# Designing a minibinder against a Lactobacillales DUF3173 protein

Much of this site is loop, with hydrophobic side chains interspersed among charged and polar groups. A binder has to cover the greasy parts while compensating the polar groups for the water it displaces. The target is a DUF3173 domain-containing protein from Lactobacillales, and the binder is an 88-residue minibinder with four helices.

Target sequence: MQSSVVTKEELIRMGFRPNQAKTILHEARQIMVKNGKKYWANPRLQVAPRAIIEDVILGIPLDKGDNDDCN

Starting binder: SEEEALLRAMEALALAFQGVEDEEEMDRVFERVLRKMSIDELKALLRMYRSDRDDYKDDPGKKEYVRKIEEIMRTVRRVLREKEAEEQ

Predicted starting complex, target first:
Amino acid sequence: MQSSVVTKEELIRMGFRPNQAKTILHEARQIMVKNGKKYWANPRLQVAPRAIIEDVILGIPLDKGDNDDCN
Amino acid sequence: SEEEALLRAMEALALAFQGVEDEEEMDRVFERVLRKMSIDELKALLRMYRSDRDDYKDDPGKKEYVRKIEEIMRTVRRVLREKEAEEQ
Repeated sequence: MQSSVVTKEELIRMGFRPNQAKTILHEARQIMVKNGKKYWANPRLQVAPRAIIEDVILGIPLDKGDNDDCN
Repeated sequence: SEEEALLRAMEALALAFQGVEDEEEMDRVFERVLRKMSIDELKALLRMYRSDRDDYKDDPGKKEYVRKIEEIMRTVRRVLREKEAEEQ
């Protein structure tokens, strides 16, 4: 079961460098702010919505069906 | 696990902050949610904020951000100490 939010550590596990992971999270939170959800500017929140990362920033799902040996 | 504790903590905060735009209200909501968290959740948050502060501590353009994160960390530490004292 996936969380509705994404951490820096999840992005790093997906292969992003630490600075890239932070930038992705910041960008996703800023998208929420621009969409009227201003509370995402709160620095107490260090995560970001999965849907924004997948649909707006990356354009692909983070949890794509992967196989270590089948690809 | 630490990541699971962090996710639970962050999900709780994101839900609680919905519609909250005032900084003073954010402070009150933050402390209220922190007091409901487990010791493990508080420790995971503190480690995360510390990592973020450390990333920017030498960046002169981020002095105000670092100062804010340090304030947030002080709040988490205070609640953590109070919760640890209650378990004696």

All structures and binding outcomes here are predictions, with no experiment behind them. Mutations are always in the binder, and each trial is made on, and compared with, the baseline, meaning the best design so far.

## Trial 1: Position 10

On a first look at the prediction, M to Q at position 10 seems to help binding. The methionine, in helix 1, rests against target L45 and V47. Glutamine keeps the V47 contact and hydrogen bonds to the backbone of target R44, Q46 and V47, while binder A14 now meets target L45. An amide can both donate and accept hydrogen bonds, which probably suits this stretch of loop backbone. The variant becomes the baseline.

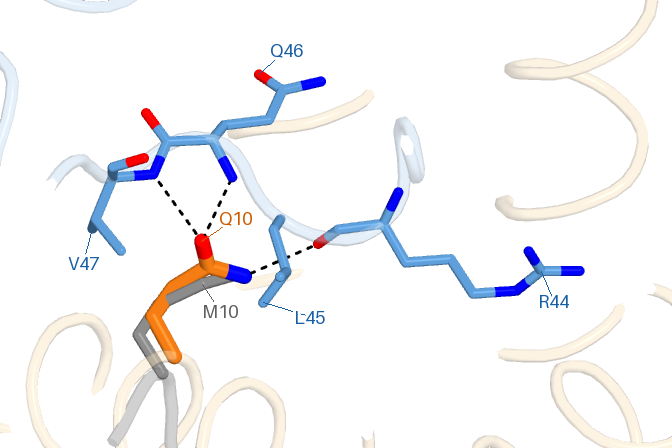
M to Q at position 10, with the old side chain gray, the new one orange, and target R44, L45, Q46 and V47 blue. Each close-up shows one of several predicted models, with close polar atoms joined by dashes; the description keeps to bonds found in a majority of the models.

## Trial 2: Positions 52 and 56

With D to Y at position 52 and Y to I at position 56, modelled binding drops. Both sit in helix 3. The new tyrosine still lies against target Q46 but lacks the aspartate's hydrogen bond, and isoleucine gives up the packing on target K22. Either loss could be responsible, and neither mutation is kept.

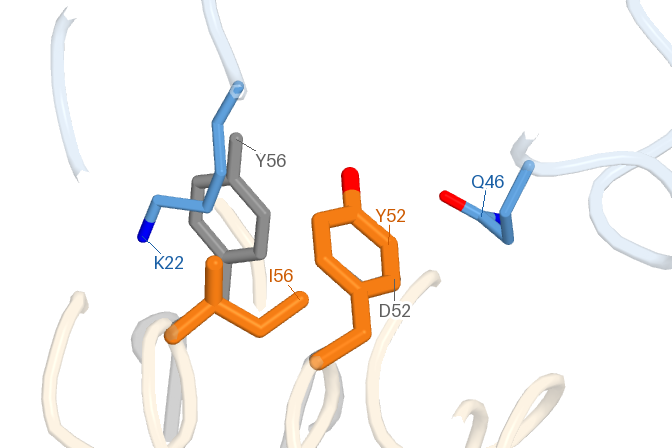
D to Y at position 52 and Y to I at position 56, with target K22 and Q46.

## Trial 3: Positions 13, 15, 51 and 68

The mutations are L to I at position 13, L to A at position 15, S to D at position 51 and K to Q at position 68. According to the prediction, this variant binds about as well as the baseline.

Isoleucine firms up a marginal contact with target L45, and glutamine removes a positive charge near target R44. Binder A15 and D51 have no lasting partner. Elsewhere, binder E3 gains a hydrogen bond to target T7, but binder E23 and M26 let go of target R44 and N42, respectively. Gains and losses may cancel, and the baseline stays.

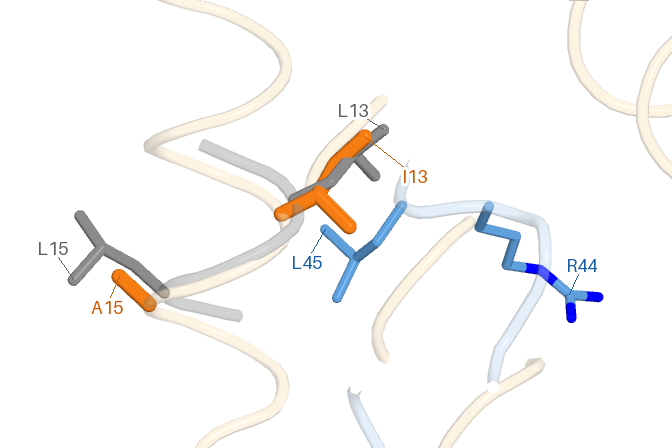
L to I at position 13 and L to A at position 15, with target R44 and L45.

## Trial 4: Positions 18, 49, 55 and 65

Once Q to F at position 18, Y to Q at position 49, D to Q at position 55 and Y to V at position 65 are made, the binder is expected to grip far more loosely. Position 18 still meets target Y39, but the tyrosines' hydrogen bonds to target Q46 and the R44 backbone disappear, as does the salt bridge from position 55 to target K22. Binder Q10 also loses part of its backbone bonding. The damage is too widespread to assign to one mutation, and all are discarded.

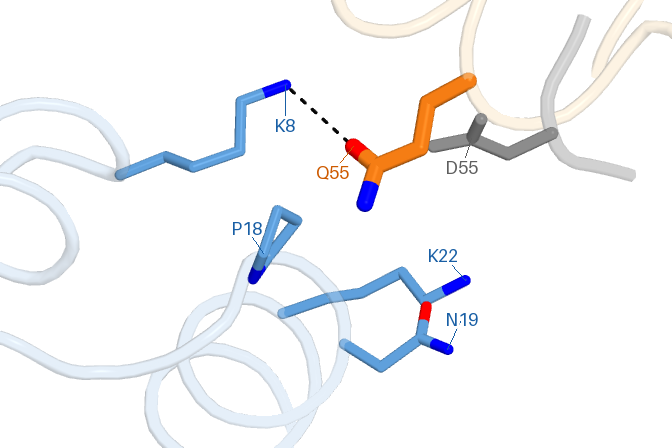
D to Q at position 55, with target K8, P18, N19 and K22.

## Trial 5: Position 56

For Y to F at position 56, predicted affinity is down, so tyrosine stays. Both rings lie against target K22, and the contacts offer no clear explanation. Since the mutation removes only the hydroxyl, that group appears useful, perhaps as a polar neighbour for the lysine.

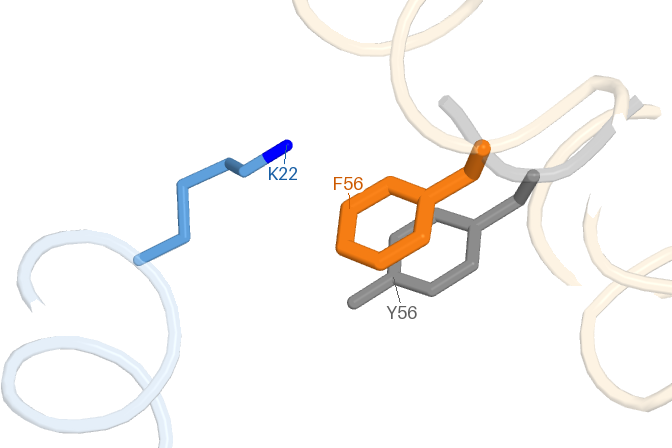
Y to F at position 56, with target K22.

## Trial 6: Positions 13 and 52

Taken together, L to I at position 13 and D to E at position 52 are a predicted improvement. Isoleucine settles against target L45, and binder E3 hydrogen bonds to target T7. Glutamate stays against target Q46, though without the aspartate's hydrogen bond. Its longer reach may bring the charge closer to target K22, but neither mutation is tested alone. Both enter the baseline.

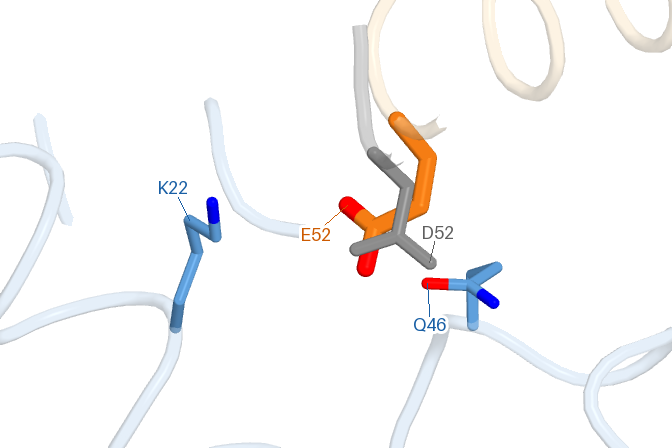
D to E at position 52, with target K22 and Q46.

## Trial 7: Positions 17, 30, 49 and 56

In the model, combining F to M at position 17, F to D at position 30, Y to W at position 49 and Y to D at position 56 seems to hurt binding badly. Binder F17 spans target Y39, N42, R44 and L45, whereas methionine reaches only Y39. Tryptophan lies along the loop but lacks the tyrosine's hydrogen bond to the target R44 backbone.

The new aspartates form salt bridges with target R44 and K22, the latter replacing a hydrogen bond and packing from binder Y56. Added charge pairing apparently cannot make up for what the original rings supply. The baseline is unchanged.

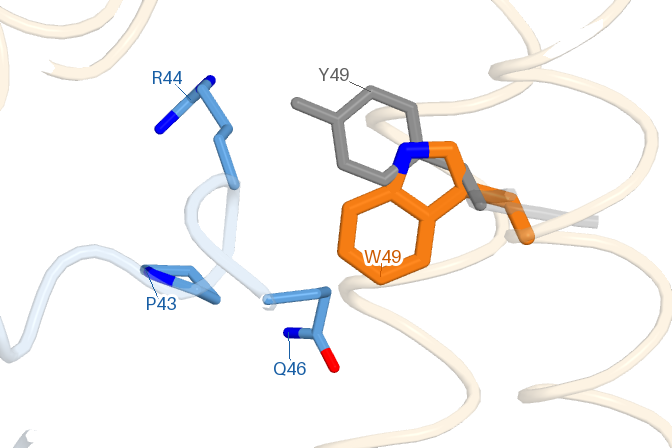
Y to W at position 49, with target P43, R44 and Q46.

## Trial 8: Positions 7, 14, 18 and 50

With L to T at position 7, A to V at position 14, Q to D at position 18 and R to E at position 50, computed binding rises. Valine puts more hydrophobic bulk against target W40 and L45, and the aspartate, in the loop after helix 1, adds a hydrogen bond to target Y39. Threonine only grazes target S3, V5 and T7, where leucine packed, and position 50 has no stable contact either way. Positions 14 and 18 are plausible contributors, though neither is isolated. All four mutations carry forward.

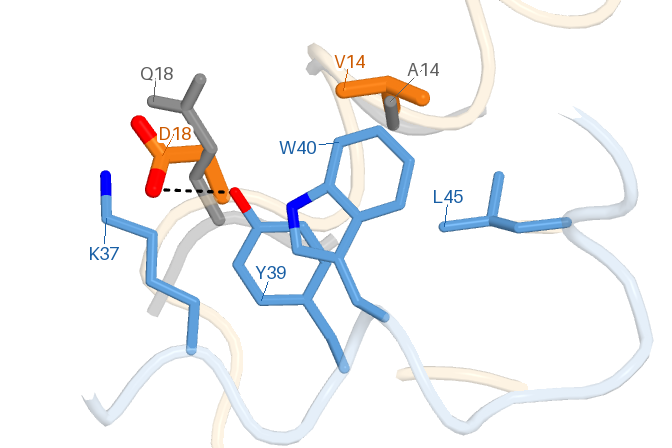
A to V at position 14 and Q to D at position 18, with target K37, Y39, W40 and L45.

## Trial 9: Position 10

According to the prediction, the variant with Q to L at position 10 binds far worse than the baseline. Leucine still touches target V47, but its side chain cannot hydrogen bond to the backbone of target R44, Q46 and V47. As a lone mutation, this is good evidence that hydrophobic packing is no substitute for those bonds. Glutamine is retained.

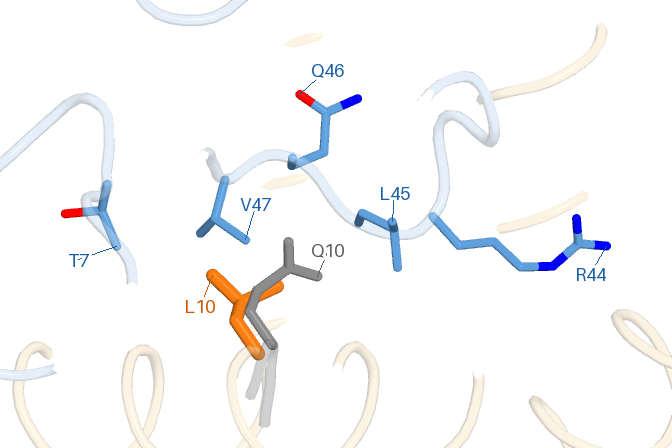
Q to L at position 10, with target T7, R44, L45, Q46 and V47.

## Trial 10: Positions 23 and 52

Once E to L at position 23 and E to S at position 52 are in place, the predicted grip is much looser. Position 23, in helix 2, loses only a glancing contact with target N42. Serine hydrogen bonds to target Q46 but forfeits the salt bridge that glutamate makes with target K22 in this baseline, and binder Y56 also leaves that lysine. Losing hold of the lysine is the likelier cause. Neither mutation is adopted.

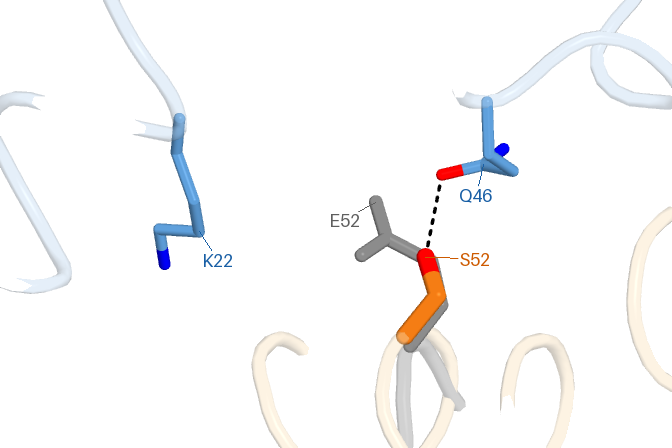
E to S at position 52, with target K22 and Q46.

## Trial 11: Positions 18 and 27

For D to E at position 18 and D to E at position 27, computed affinity is essentially flat. The longer side chains only brush target Y39 and R44, giving up a hydrogen bond and a salt bridge, respectively. Binder E23 and M26 pick up contacts with target N42, which may compensate. The baseline keeps both aspartates.

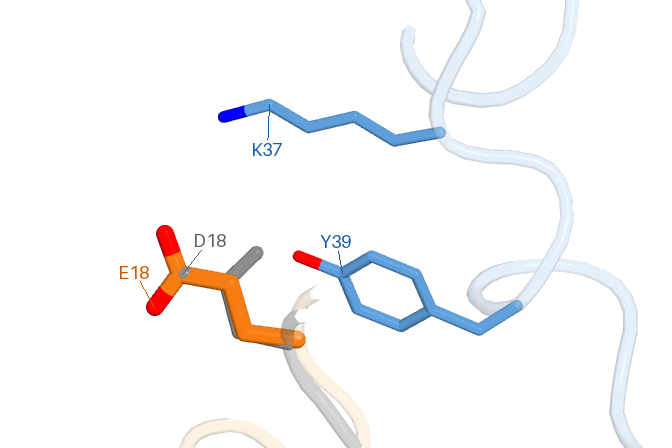
D to E at position 18, with target K37 and Y39.

## Trial 12: Positions 10 and 52

Together, Q to E at position 10 and E to D at position 52 amount to a large predicted setback. Glutamate at position 10 still bonds to the backbone of target Q46 and V47 but loses R44, plausibly because a carboxylate has no hydrogen to donate to a carbonyl. The shorter aspartate trades the salt bridge with target K22 for a hydrogen bond to target Q46. Either change could be costly, and both are dropped.

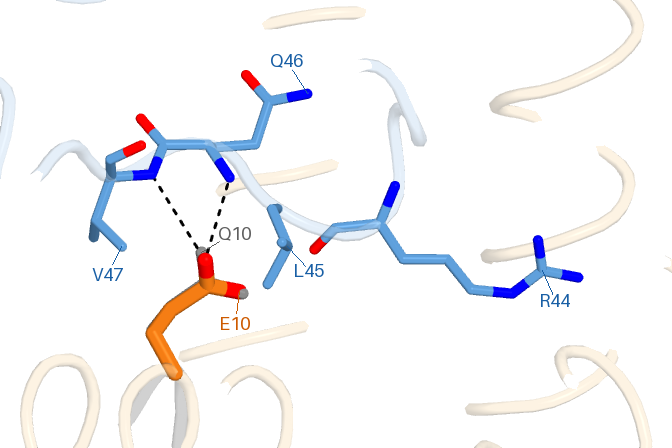
Q to E at position 10, with target R44, L45, Q46 and V47.

## Trial 13: Position 26

In the model, M to Q at position 26 seems neutral for binding. This helix 2 residue exchanges packing against target Y39 for a hydrogen bond to target N42, and binder D18 also loses its packing on that tyrosine. The trade appears roughly even, and methionine stays.

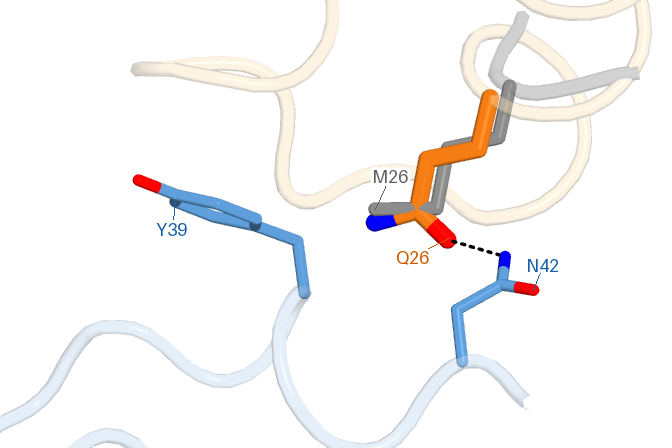
M to Q at position 26, with target Y39 and N42.

## Trial 14: Positions 7 and 30

With T to F at position 7 and F to Q at position 30, modelled binding falls sharply. Locally both look reasonable: the new ring rests on target S3 and T7, and glutamine adds a hydrogen bond to target R44 while still lying against it. However, binder Q10 loses its hydrogen bonds to the target backbone. One or both mutations may shift how helix 1 sits on the loop. The baseline stands.

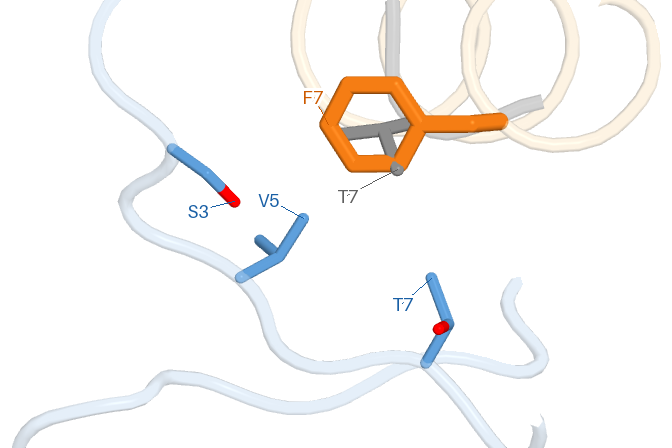
T to F at position 7, with target S3, V5 and T7.

## Trial 15: Positions 14, 17, 30 and 72

This variant carries V to L at position 14, F to Q at position 17, F to E at position 30 and I to D at position 72, and is predicted to bind far worse than the baseline. The original side chains together cover target Y39, W40 and N42 through L45. The variant cannot be placed reliably on the target, so its contacts are unknown. Making so much of a hydrophobic surface polar could disrupt the interface or the binder's own fold. Nothing carries forward.

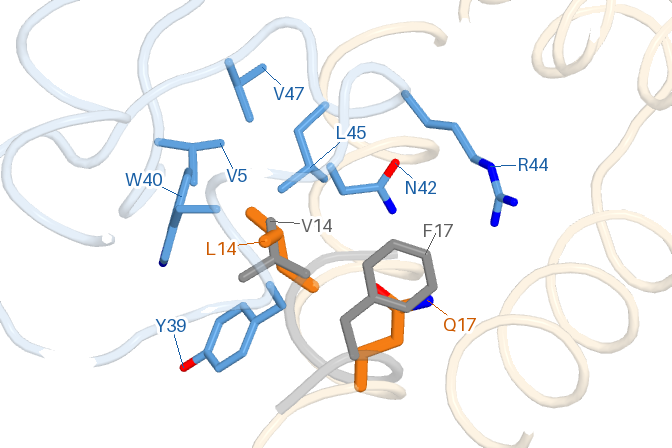
V to L at position 14 and F to Q at position 17, with target residues including Y39, W40, N42, R44 and L45.

## Trial 16: Positions 3 and 86

Once E to L at position 3 and E to A at position 86 are made, the binder is expected to hold on about as tightly as the baseline. Leucine removes a negative charge near target E9 and lies against target T7, E9 and R13. Position 86, in helix 4, has no persistent partner before or after. The charge repulsion is probably minor, and the baseline stays.

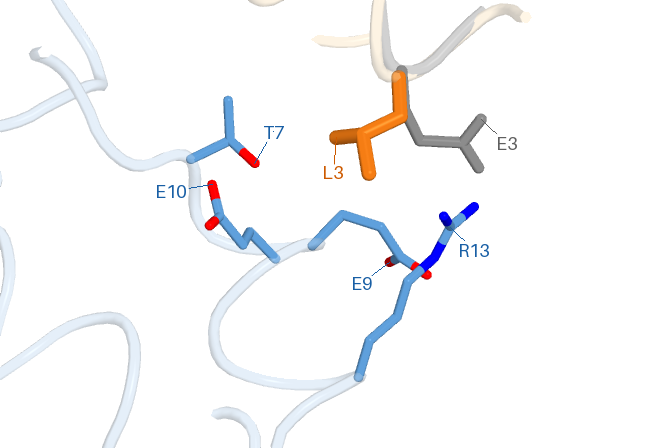
E to L at position 3, with target T7, E9, E10 and R13.

## Trial 17: Position 30

For F to V at position 30, predicted affinity is about level. Valine still meets target R44, although binder F17 loses its contact with that arginine. A smaller hydrophobic side chain seems sufficient here, but with no clear gain the phenylalanine remains.

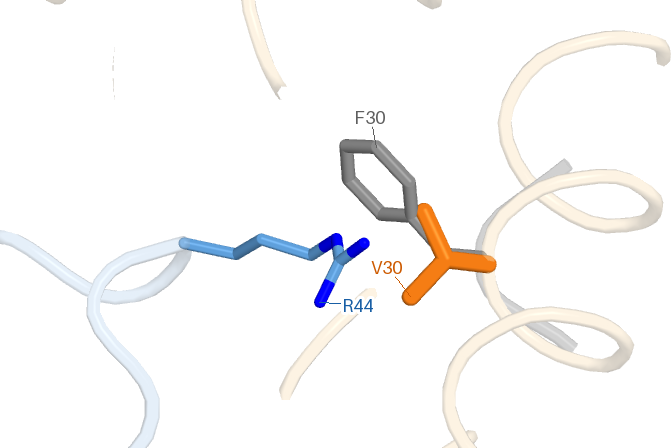
F to V at position 30, with target R44.

## Trial 18: Positions 10 and 11

The computed verdict on Q to Y at position 10 with E to T at position 11 is a major setback. Tyrosine spreads across target R44 through V47 and bonds to the backbone of R44 and Q46, but no longer to that of V47. Its bulk may explain why binder V14 leaves target L45. Threonine, meanwhile, loses the glutamate's hydrogen bonds to target S3 and the S4 backbone. The effects cannot be separated, and neither mutation is kept.

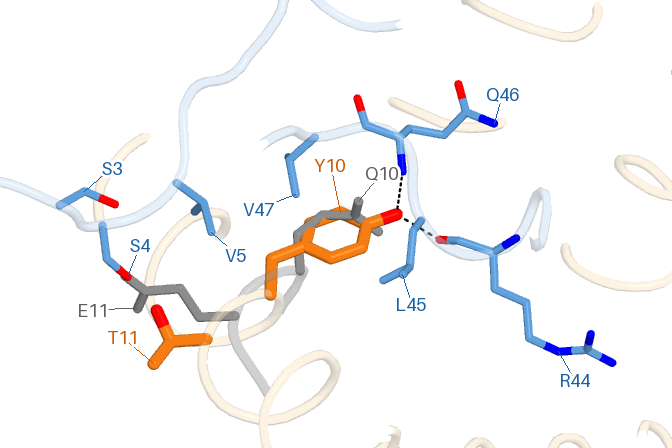
Q to Y at position 10 and E to T at position 11, with target S3 through V5 and R44 through V47.

## The best design and what the target wants

The best design comes from trial 8 and includes the mutations from trials 1 and 6, so it differs from the start by T7, Q10, I13, V14, D18, E50 and E52. It is predicted to bind far better than the starting binder, with a confidently modelled interface.

Final binder: SEEEALTRAQEAIVLAFDGVEDEEEMDRVFERVLRKMSIDELKALLRMYESERDDYKDDPGKKEYVRKIEEIMRTVRRVLREKEAEEQ

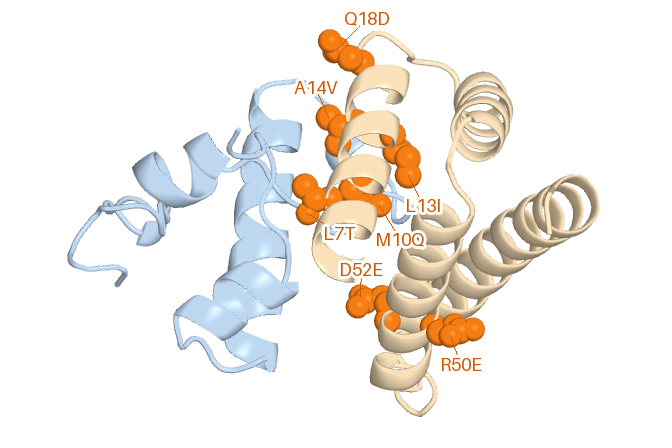
The final complex, with the target pale blue, the binder pale orange and side chains that differ from the start as orange spheres.

The predictions most clearly favor glutamine at binder position 10, where a neutral amide pairs with the backbone of target R44, Q46 and V47. Around it they favor hydrophobic cover for target Y39, W40 and the adjoining loop, supplied by binder I13, V14, F17, F30 and I72, with valine also acceptable at position 30.

Beside target K22, they favor tyrosine at position 56 and, on evidence from combined mutations, glutamate at 52 and aspartate at 55. The favored design also uses binder Y49 and Y65 to hydrogen bond to the loop, binder D18 to engage target Y39, and binder E11 to hold the target's N-terminal segment, though none of these is tested alone. Positions 3 and 26 look more forgiving.

The predictions argue against replacing the amide at position 10, stripping the hydroxyl from position 56, or making the hydrophobic patch broadly polar. An added salt bridge or hydrogen bond is no guarantee of better predicted binding when the established contacts with the target loop or K22 are lost.